# Nanobody mutations at the surface of a Blastopirellula cupin domain protein

Target, a cupin domain protein from Blastopirellula: MDIFNLDEVPAFTTKDSSEIRELLSHRNSAIRQQSLAEARIPIGRQTIAHYHKKTEEIYYITQGTAEMKIDGEVQSVTVGDAIAIPPGATHQITNTGAVELRLLCCCAPPYEDHDTVLLED

Starting binder, a 116-residue nanobody (VHH): EVQLVESGGGLVQAGGSLGLSCSASGLTISIYRMGWYRQAPGKQREFVARISTEGVTDYADTVKGRFTISRDNAKNTVYLQMNSLKPEDTAVYYCSSVLWGLARYWGQGTLVTVSS

In silico complex, binder last:
């Protein structure tokens, strides 16, 4: 049985102290059709705008408030919001709140680096 | 602290070759997309090459067939082999790493000058 606790999964940290934790994927479990990760984004920080070639994605906000941008549309999101991100949709989330932003990232097909296209900064 | 340190830059004659390397500390490159970018004087930084965690490579059209990116995860180092160099390749070359669309790390750059 593949059970992973968020507190026991190693965090991968970036220069701005954002974190990613891959909880379940084809890399660590028997799951093949989807993946689950948690992202943490510091106050005032944001992801790089990007899209996935094949993967659809759901963000679920577990802490904080943010601005979500999808293909030019901007919306405020907060804890308990679920956000649908279709394949090919350019998206970026920005922590606009007063605490660390935390969200779950569900990907189907599973997240792959080569499927992800970053817009240049 | 994470650092990306480029080396191997210098002066080279047109038609020549030069190998750049980027040594990482404070991160394990095996889980990062690695890349090379360049900035010529008075121009914006532009994409040169990238290599995914799975080893998939991509190149700017202006360097395709002449430049090769590779990674050595055991040495925590990324390479850019530059062949058939042109004066237009003159720039400061930057190493870059990114994880999952989160914030990107940048090196301080190494200067490559291609003389005619």
């Amino acid at each position: 049985m593949d059970i992973f606790n968020l507190d026991e999964v190693p965090a991968f940290t970036t220069k701005d102290s954002s974190e990613i934790r891959e909880l379940l994927s084809h890399r660590n479990s028997a799951i093949r059709q989807q993946s689950l990760a948690e992202a943490r984004i510091p106050i005032g920080r944001q992801t790089i705008a990007h899209y996935h070639k094949k993967t659809e994605e759901i963000y679920y906000i577990t802490q904080g408030t943010a601005e979500m941008k999808i293909d030019g549309e901007v919306q405020s999101v907060t804890v308990g919001d679920a956000i649908a991100i279709p394949p090919g949709a350019t998206h970026q989330i920005t922590n606009t709140g007063a605490v660390e932003l935390r969200l779950l990232c569900c990907c189907a097909p599973p997240y792959e680096d080569h499927d992800t296209v970053l817009l240049e900064d | 602290e994470v650092q990306l340190v480029e080396s191997g830059g210098g002066l080279v004659q047109a038609g020549g070759s030069l190998g750049l390397s980027c040594s990482a500390s404070g991160l394990t490159i095996s889980i990062y997309r690695m890349g090379w970018y360049r900035q010529a004087p008075g121009k914006q930084r532009e994409f040169v090459a990238r290599i995914s965690t799975e080893g998939v490579t991509d190149y700017a059209d202006t360097v395709k067939g002449r430049f090769t990116i590779s990674r050595d995860n055991a040495k925590n180092t990324v390479y850019l082999q530059m062949n058939s160099l042109k004066p237009e390749d003159t720039a400061v070359y930057y190493c870059s790493s990114v994880l999952w669309g989160l914030a990107r790390y940048w090196g301080q750059g190494t200067l490559v000058t291609v003389s005619s």

The site on the target includes a stretch from Phe12 to Glu22, a patch around Thr47, Ile48 and His50, and an acidic segment from Tyr111 to Asp121, within which Asp113 and His114 are helical. The starting binder meets it with all three complementarity-determining loops, CDR1 to CDR3. Residues are numbered sequentially along each chain, not by an antibody scheme, and all mutations are in the binder. The structures and binding effects are computed, and would need confirming by experiment.

## CDR1 and CDR3 contacts

Judged against the starting design, R33H confers greatly diminished predicted binding. Arg33, in CDR1, forms a salt bridge with the target's Asp113 and hydrogen bonds to the backbone of Asp113 and Thr116. Histidine is shorter and mostly uncharged, so it probably cannot do the same, although the mutant's placement on the target is too uncertain to assign contacts. Arg33 stays.

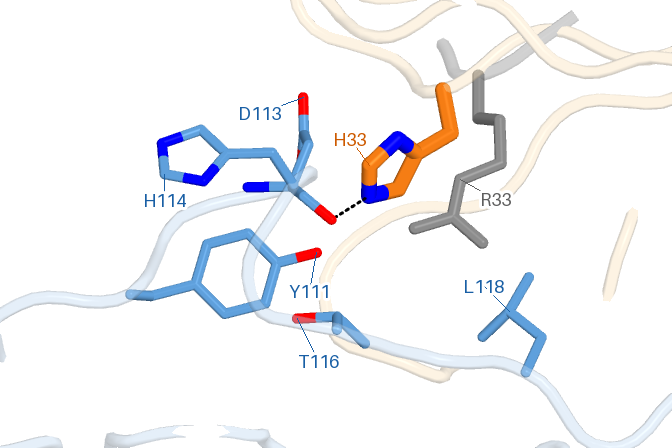
R33H near the target's Asp113, His114 and Thr116, with the old side chain in gray, the new one in orange and target residues in blue. Throughout, dashed lines are the polar contacts of just the one model drawn; some don't hold up in repeat predictions, and the text doesn't count them.

G101F is predicted to make the nanobody bind much better. Gly101, in CDR3, offers only a backbone hydrogen bond to the target's Ile48. Phenylalanine keeps that bond and lays its ring against Thr47 and His50, apparently filling space that glycine leaves empty. The gain comes even though the binder's Tyr32 and Tyr105 lose hydrogen bonds to the backbone of the target's Thr13 and Thr14. This mutant becomes the best design so far.

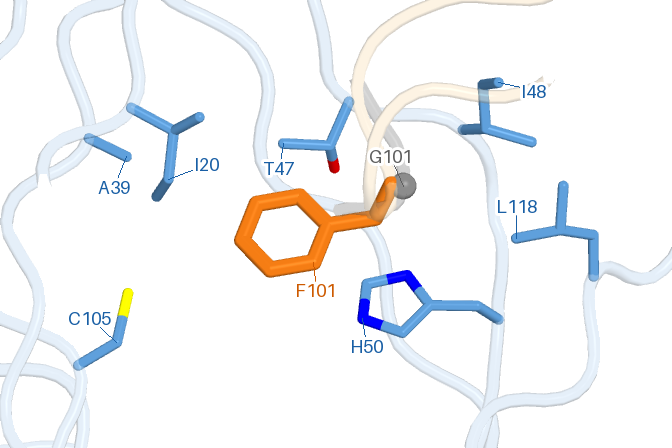
G101F with the target's Thr47, Ile48 and His50.

When R104L is introduced into that design, predicted binding is weakened. Arg104, in CDR3, forms salt bridges with the target's Glu120 and Asp121, whereas leucine only rests against Glu120. A purely hydrophobic side chain seems a poor partner for these carboxylates, and the mutation is dropped.

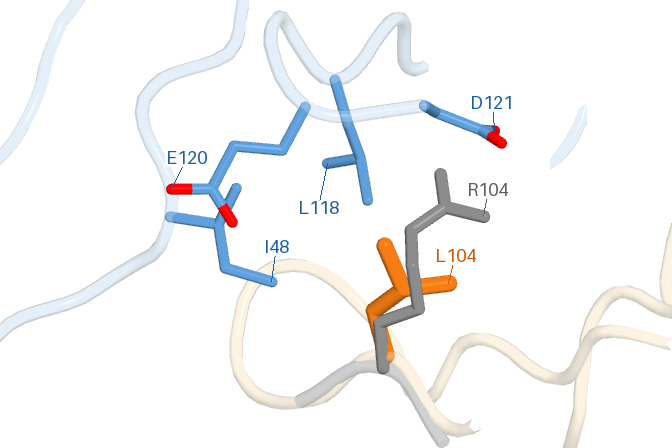
R104L beside the target's Glu120 and Asp121.

Compared with the best design so far, L102H sharply diminishes computed binding. Leu102, in CDR3, lies across the target's Thr14, Ser18, Glu19 and Ile20. Histidine gains a hydrogen bond to Ser18 but loses Glu19, and the binder's Trp100 no longer touches the target's Glu22. The new bond probably cannot compensate for placing a polar ring against Ile20, so leucine is retained.

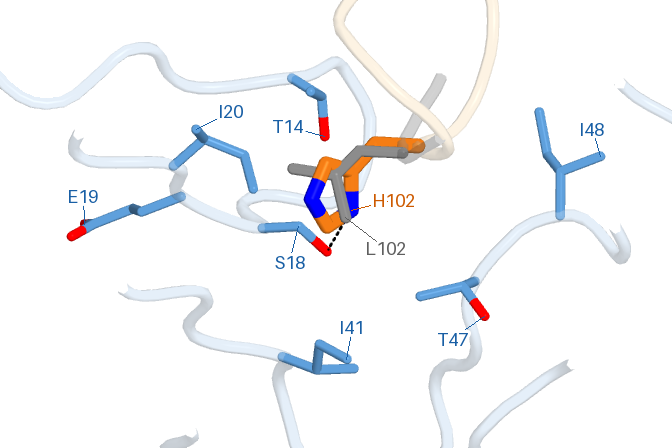
L102H among the target's Thr14, Ser18, Glu19 and Ile20.

## CDR2 and the Asp113–His114 helix

E54P makes the nanobody bind worse in the model. Glu54, in CDR2, sits close to the like charges of the target's Glu112 and Asp113, yet it hydrogen bonds to His114 and to the backbone of Asp113 and His114. Proline removes the repulsion along with these bonds, and only grazes the helix. The salt bridge from the binder's Arg33 to Asp113 also disappears. The lost interactions appear to outweigh any electrostatic relief, and Glu54 is kept.

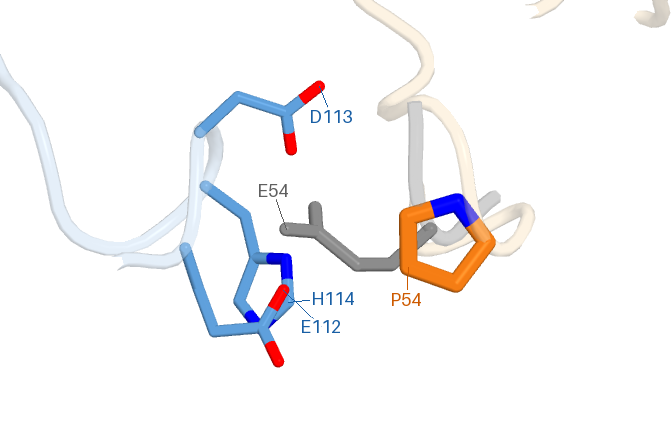
E54P next to the target's Glu112, Asp113 and His114.

When S52Y is introduced, predicted binding improves. Serine and tyrosine at this CDR2 position both contact the target's Asp113 and His114, so no new partner accounts for the difference. The broad aromatic ring may simply cover the same residues more fully. The best design so far now carries G101F/S52Y.

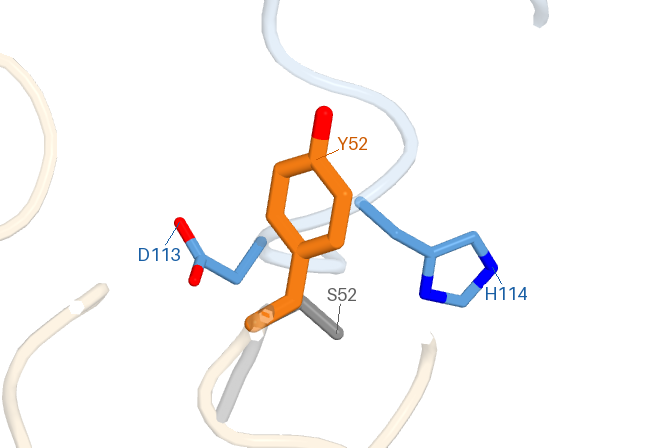
S52Y with the target's Asp113 and His114.

## Contacts across the three loops

Judged against this double mutant, the reversion F101G confers much weaker predicted binding. The backbone hydrogen bond to the target's Ile48 survives, but the contacts with Thr47 and His50 are gone. Gains elsewhere, including a salt bridge from the binder's Arg50 to the target's Asp121, do not make up the loss. The side chain at 101 thus still matters with Tyr52 present, and Phe101 stays.

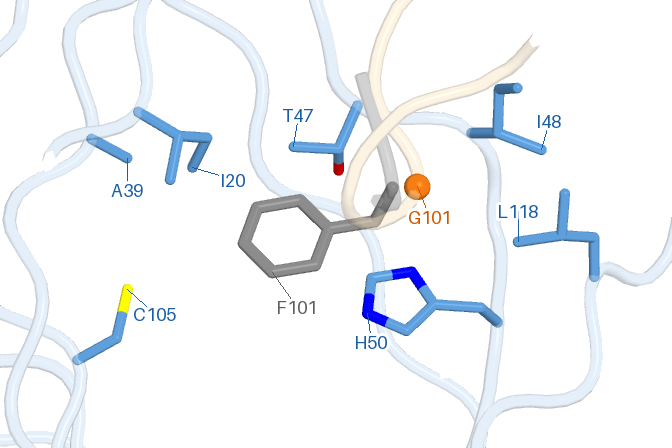
F101G with the target's Thr47, Ile48 and His50.

R33I is expected to make the nanobody bind far worse. Isoleucine still touches the target's Asp113 but can form neither the salt bridge nor arginine's hydrogen bonds to the backbone of Asp113 and Thr116. The binder's Thr53 also loses its hold on Asp113. Together with R33H, this suggests that the site needs arginine's reach, charge and hydrogen-bond donors. The mutation is discarded.

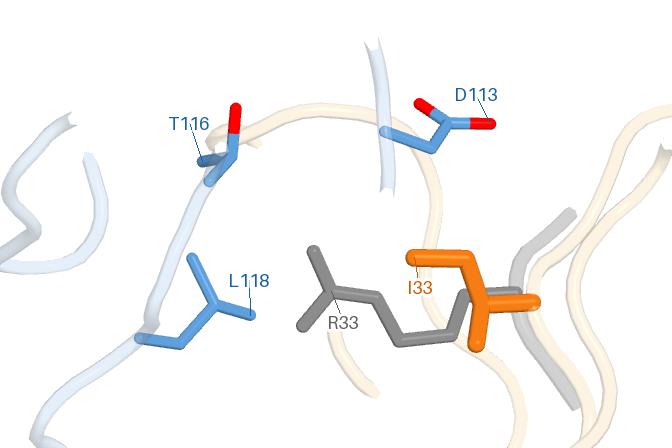
R33I near the target's Asp113, Thr116 and Leu118.

With R50L in the best design so far, modelled binding is weakened. The binder's Arg50, in CDR2, only brushes the target's Asp121, and leucine makes no consistent contact with the target. So small a change in contacts explains little, though a positive charge near this acidic segment may help even at a distance. Arg50 is retained.

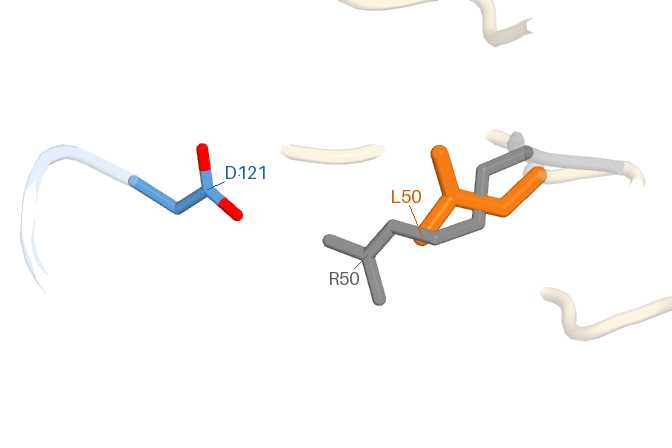
R50L and the target's Asp121.

Relative to the best design so far, L99F diminishes predicted binding. Either side chain at this CDR3 position lies against the target's Phe12 and Ile20, but the neighboring contacts shift. The binder's Phe101 gains Ile20, while its Trp100 and Leu102 lose Glu22 and Glu19, respectively. The larger ring may disturb the seating of the loop, and Leu99 stays.

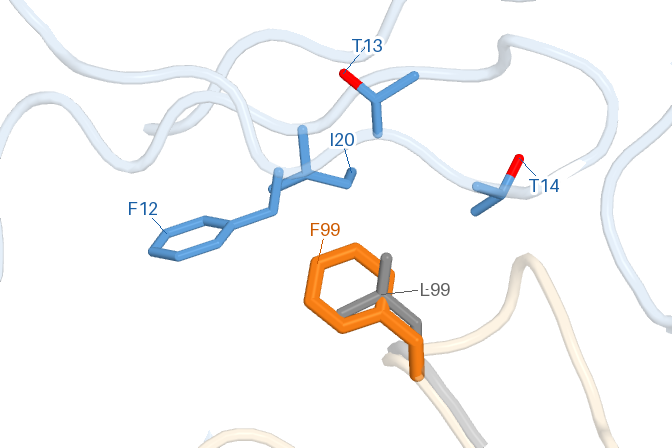
L99F beside the target's Phe12 and Ile20.

## CDR3 and the surrounding surface

F101Y is predicted to make the nanobody bind about as well as before. Tyrosine preserves the contacts with the target's Thr47 and His50 and the backbone bond to Ile48, and it also reaches Tyr111. The added hydroxyl appears to be accommodated without a net benefit, so Phe101 is kept.

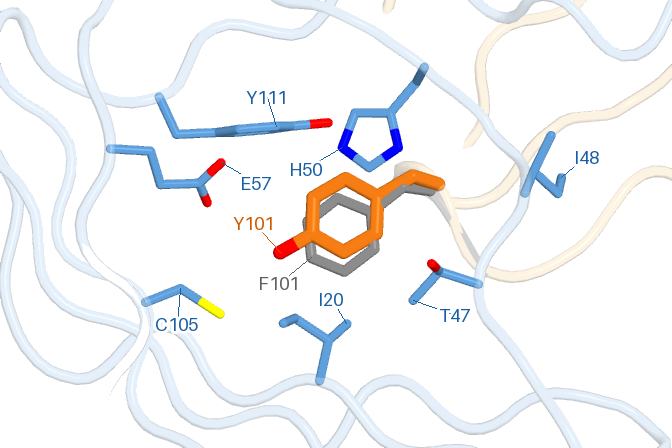
F101Y among the target's Thr47, Ile48, His50 and Tyr111.

When F101Q is introduced, computed binding is left essentially unchanged. Glutamine gives up the target's Thr47 but retains His50 and the backbone bond to Ile48. It also touches Thr116 and Leu118 and hydrogen bonds to Tyr111. An aromatic ring therefore seems dispensable when another side chain supplies contacts of its own. The mutation is not carried forward.

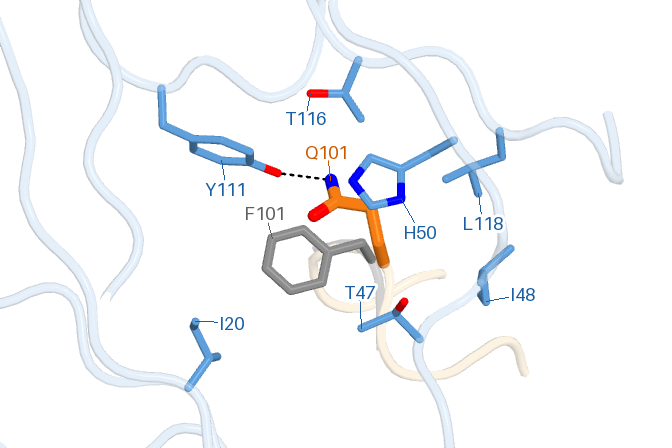
F101Q with the target's Ile48, His50, Tyr111, Thr116 and Leu118.

Judged against the best design so far, R104H confers no real change in predicted binding. In this background, Arg104 only skims the target's Ile48, Leu118, Glu120 and Asp121, while histidine rests against Glu120 and hydrogen bonds to it. Since leucine fared worse earlier, the position may need a polar partner for the carboxylates more than a full positive charge. Arg104 remains.

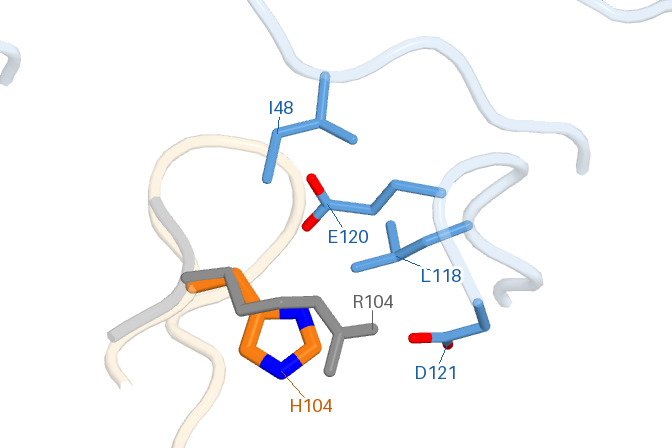
R104H beside the target's Glu120 and Asp121.

Y105H makes the nanobody bind worse in the prediction. Tyr105, at the end of CDR3, lies along the target's Lys15 and hydrogen bonds to its backbone. Histidine keeps both interactions and adds Thr14, while the binder's Val2 and Ala103 lose touch with Lys15 and Thr14, respectively. These exchanges do not clearly explain the decline, although the smaller ring may cover the lysine's aliphatic chain less well. Tyr105 is kept.

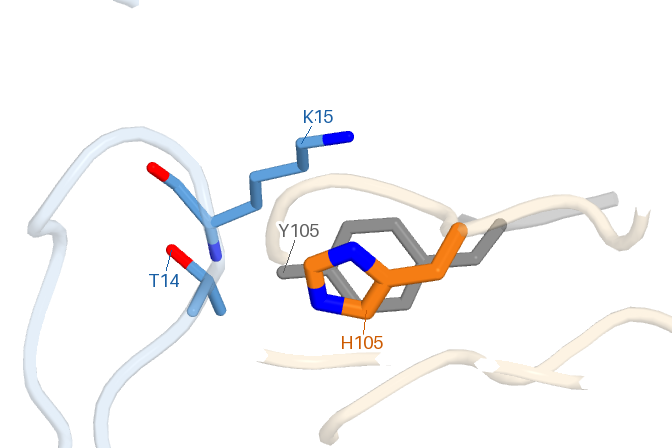
Y105H with the target's Thr14 and Lys15.

When F101T is introduced, predicted binding stays about the same. Threonine loses the target's Thr47 but maintains contact with His50 and the backbone bond to Ile48, and the binder's Arg50 gains a salt bridge with Asp121. Phenylalanine, tyrosine, glutamine and threonine all reach His50 and glycine does not, which points to that contact as the useful feature. Any side chain may also steady the loop relative to glycine. Phe101 stays in place.

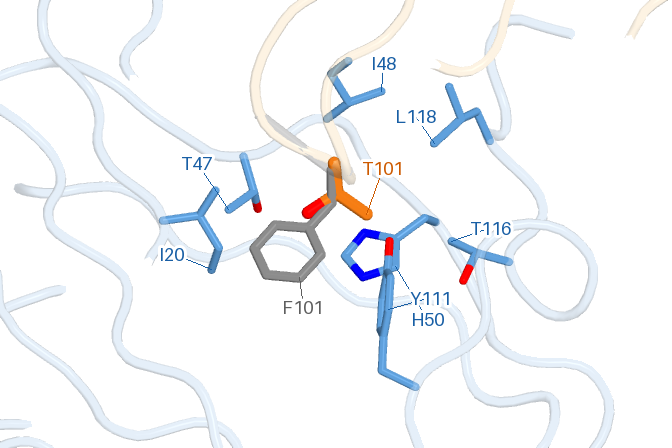
F101T near the target's Thr47, Ile48 and His50.

## CDR2 beside His114

Compared with the best design so far, Y52K greatly diminishes modelled binding. Lysine still contacts the target's Asp113 and His114, but it forms no salt bridge with the aspartate. The binder's Glu54 and Val56 also lose their contacts with the target's Glu112 and His114, respectively. A flexible chain with an unpaired charge is probably a poor replacement for the flat ring, and Tyr52 is retained.

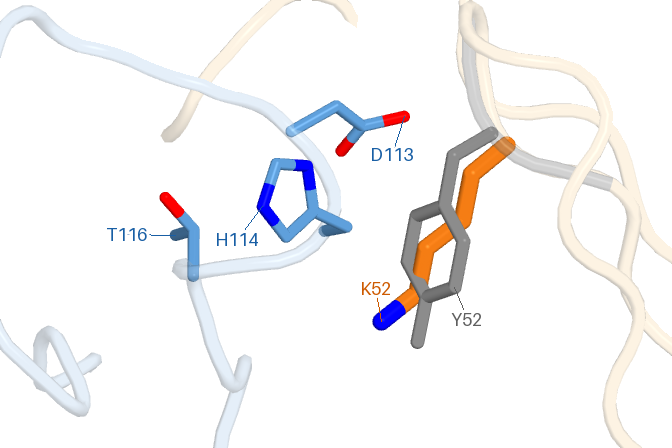
Y52K with the target's Asp113, His114 and Thr116.

V56N is expected to make the nanobody bind no differently. Valine and asparagine both touch the target's His114 from CDR2, suggesting that this contact does not require a hydrophobic side chain. The binder's framework residue Val2 loses its contact with the target's Lys15 at no evident cost. The design keeps Val56.

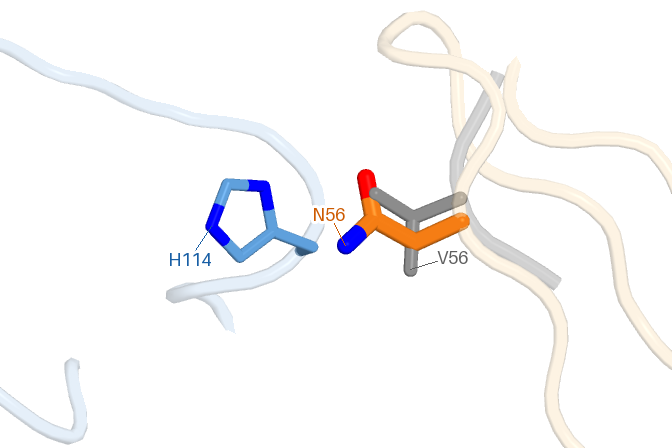
V56N next to the target's His114.

When Y52A is introduced, predicted binding is weakened. Alanine contacts the same target residues as tyrosine, Asp113 and His114, but offers much less surface. Serine, alanine and lysine all fall short of tyrosine, consistent with a preference for a broad ring over mere length. The mutation is not adopted.

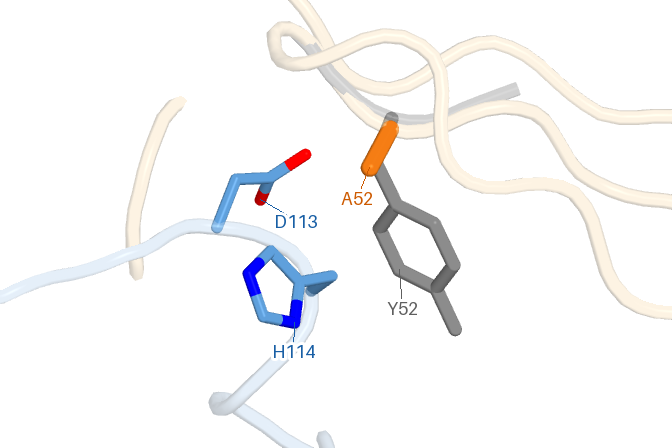
Y52A with the target's Asp113 and His114.

## The resulting complex

The best design overall carries S52Y/G101F. It is predicted to bind far better than the starting nanobody, and its interface is modelled with confidence.

Final binder sequence: EVQLVESGGGLVQAGGSLGLSCSASGLTISIYRMGWYRQAPGKQREFVARIYTEGVTDYADTVKGRFTISRDNAKNTVYLQMNSLKPEDTAVYYCSSVLWFLARYWGQGTLVTVSS

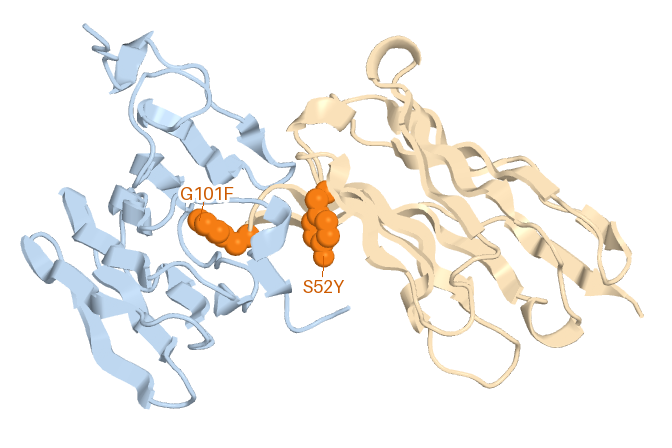
The whole final complex, with the target in pale blue, the binder in pale orange and the side chains that differ from the start as orange spheres.

## What the target wants from a binder

At the target's Asp113–His114 helix, the predictions favor arginine at binder position 33 for its salt bridge and hydrogen bonds, tyrosine at 52 to cover the helix, and a hydrogen-bonding glutamate at 54 despite the nearby acids. Position 56 accepts valine or asparagine. Toward the target's Glu120 and Asp121, they favor arginine at binder position 50 and arginine or histidine at 104.

In CDR3, the predictions favor a side chain at 101 that reaches the target's His50 while the backbone bonds to Ile48, with phenylalanine, tyrosine, glutamine and threonine serving about equally. Leucine is preferred at binder positions 99 and 102, against the surface around the target's Ile20, and tyrosine at 105, along Lys15. The binder's Trp100 also lies against Ile20 but is untested.

The changes most strongly disfavored are histidine or isoleucine at binder position 33, lysine at 52, glycine at 101 and histidine at 102. Smaller predicted penalties argue against leucine at 50 or 104, serine or alanine at 52, proline at 54, phenylalanine at 99 and histidine at 105.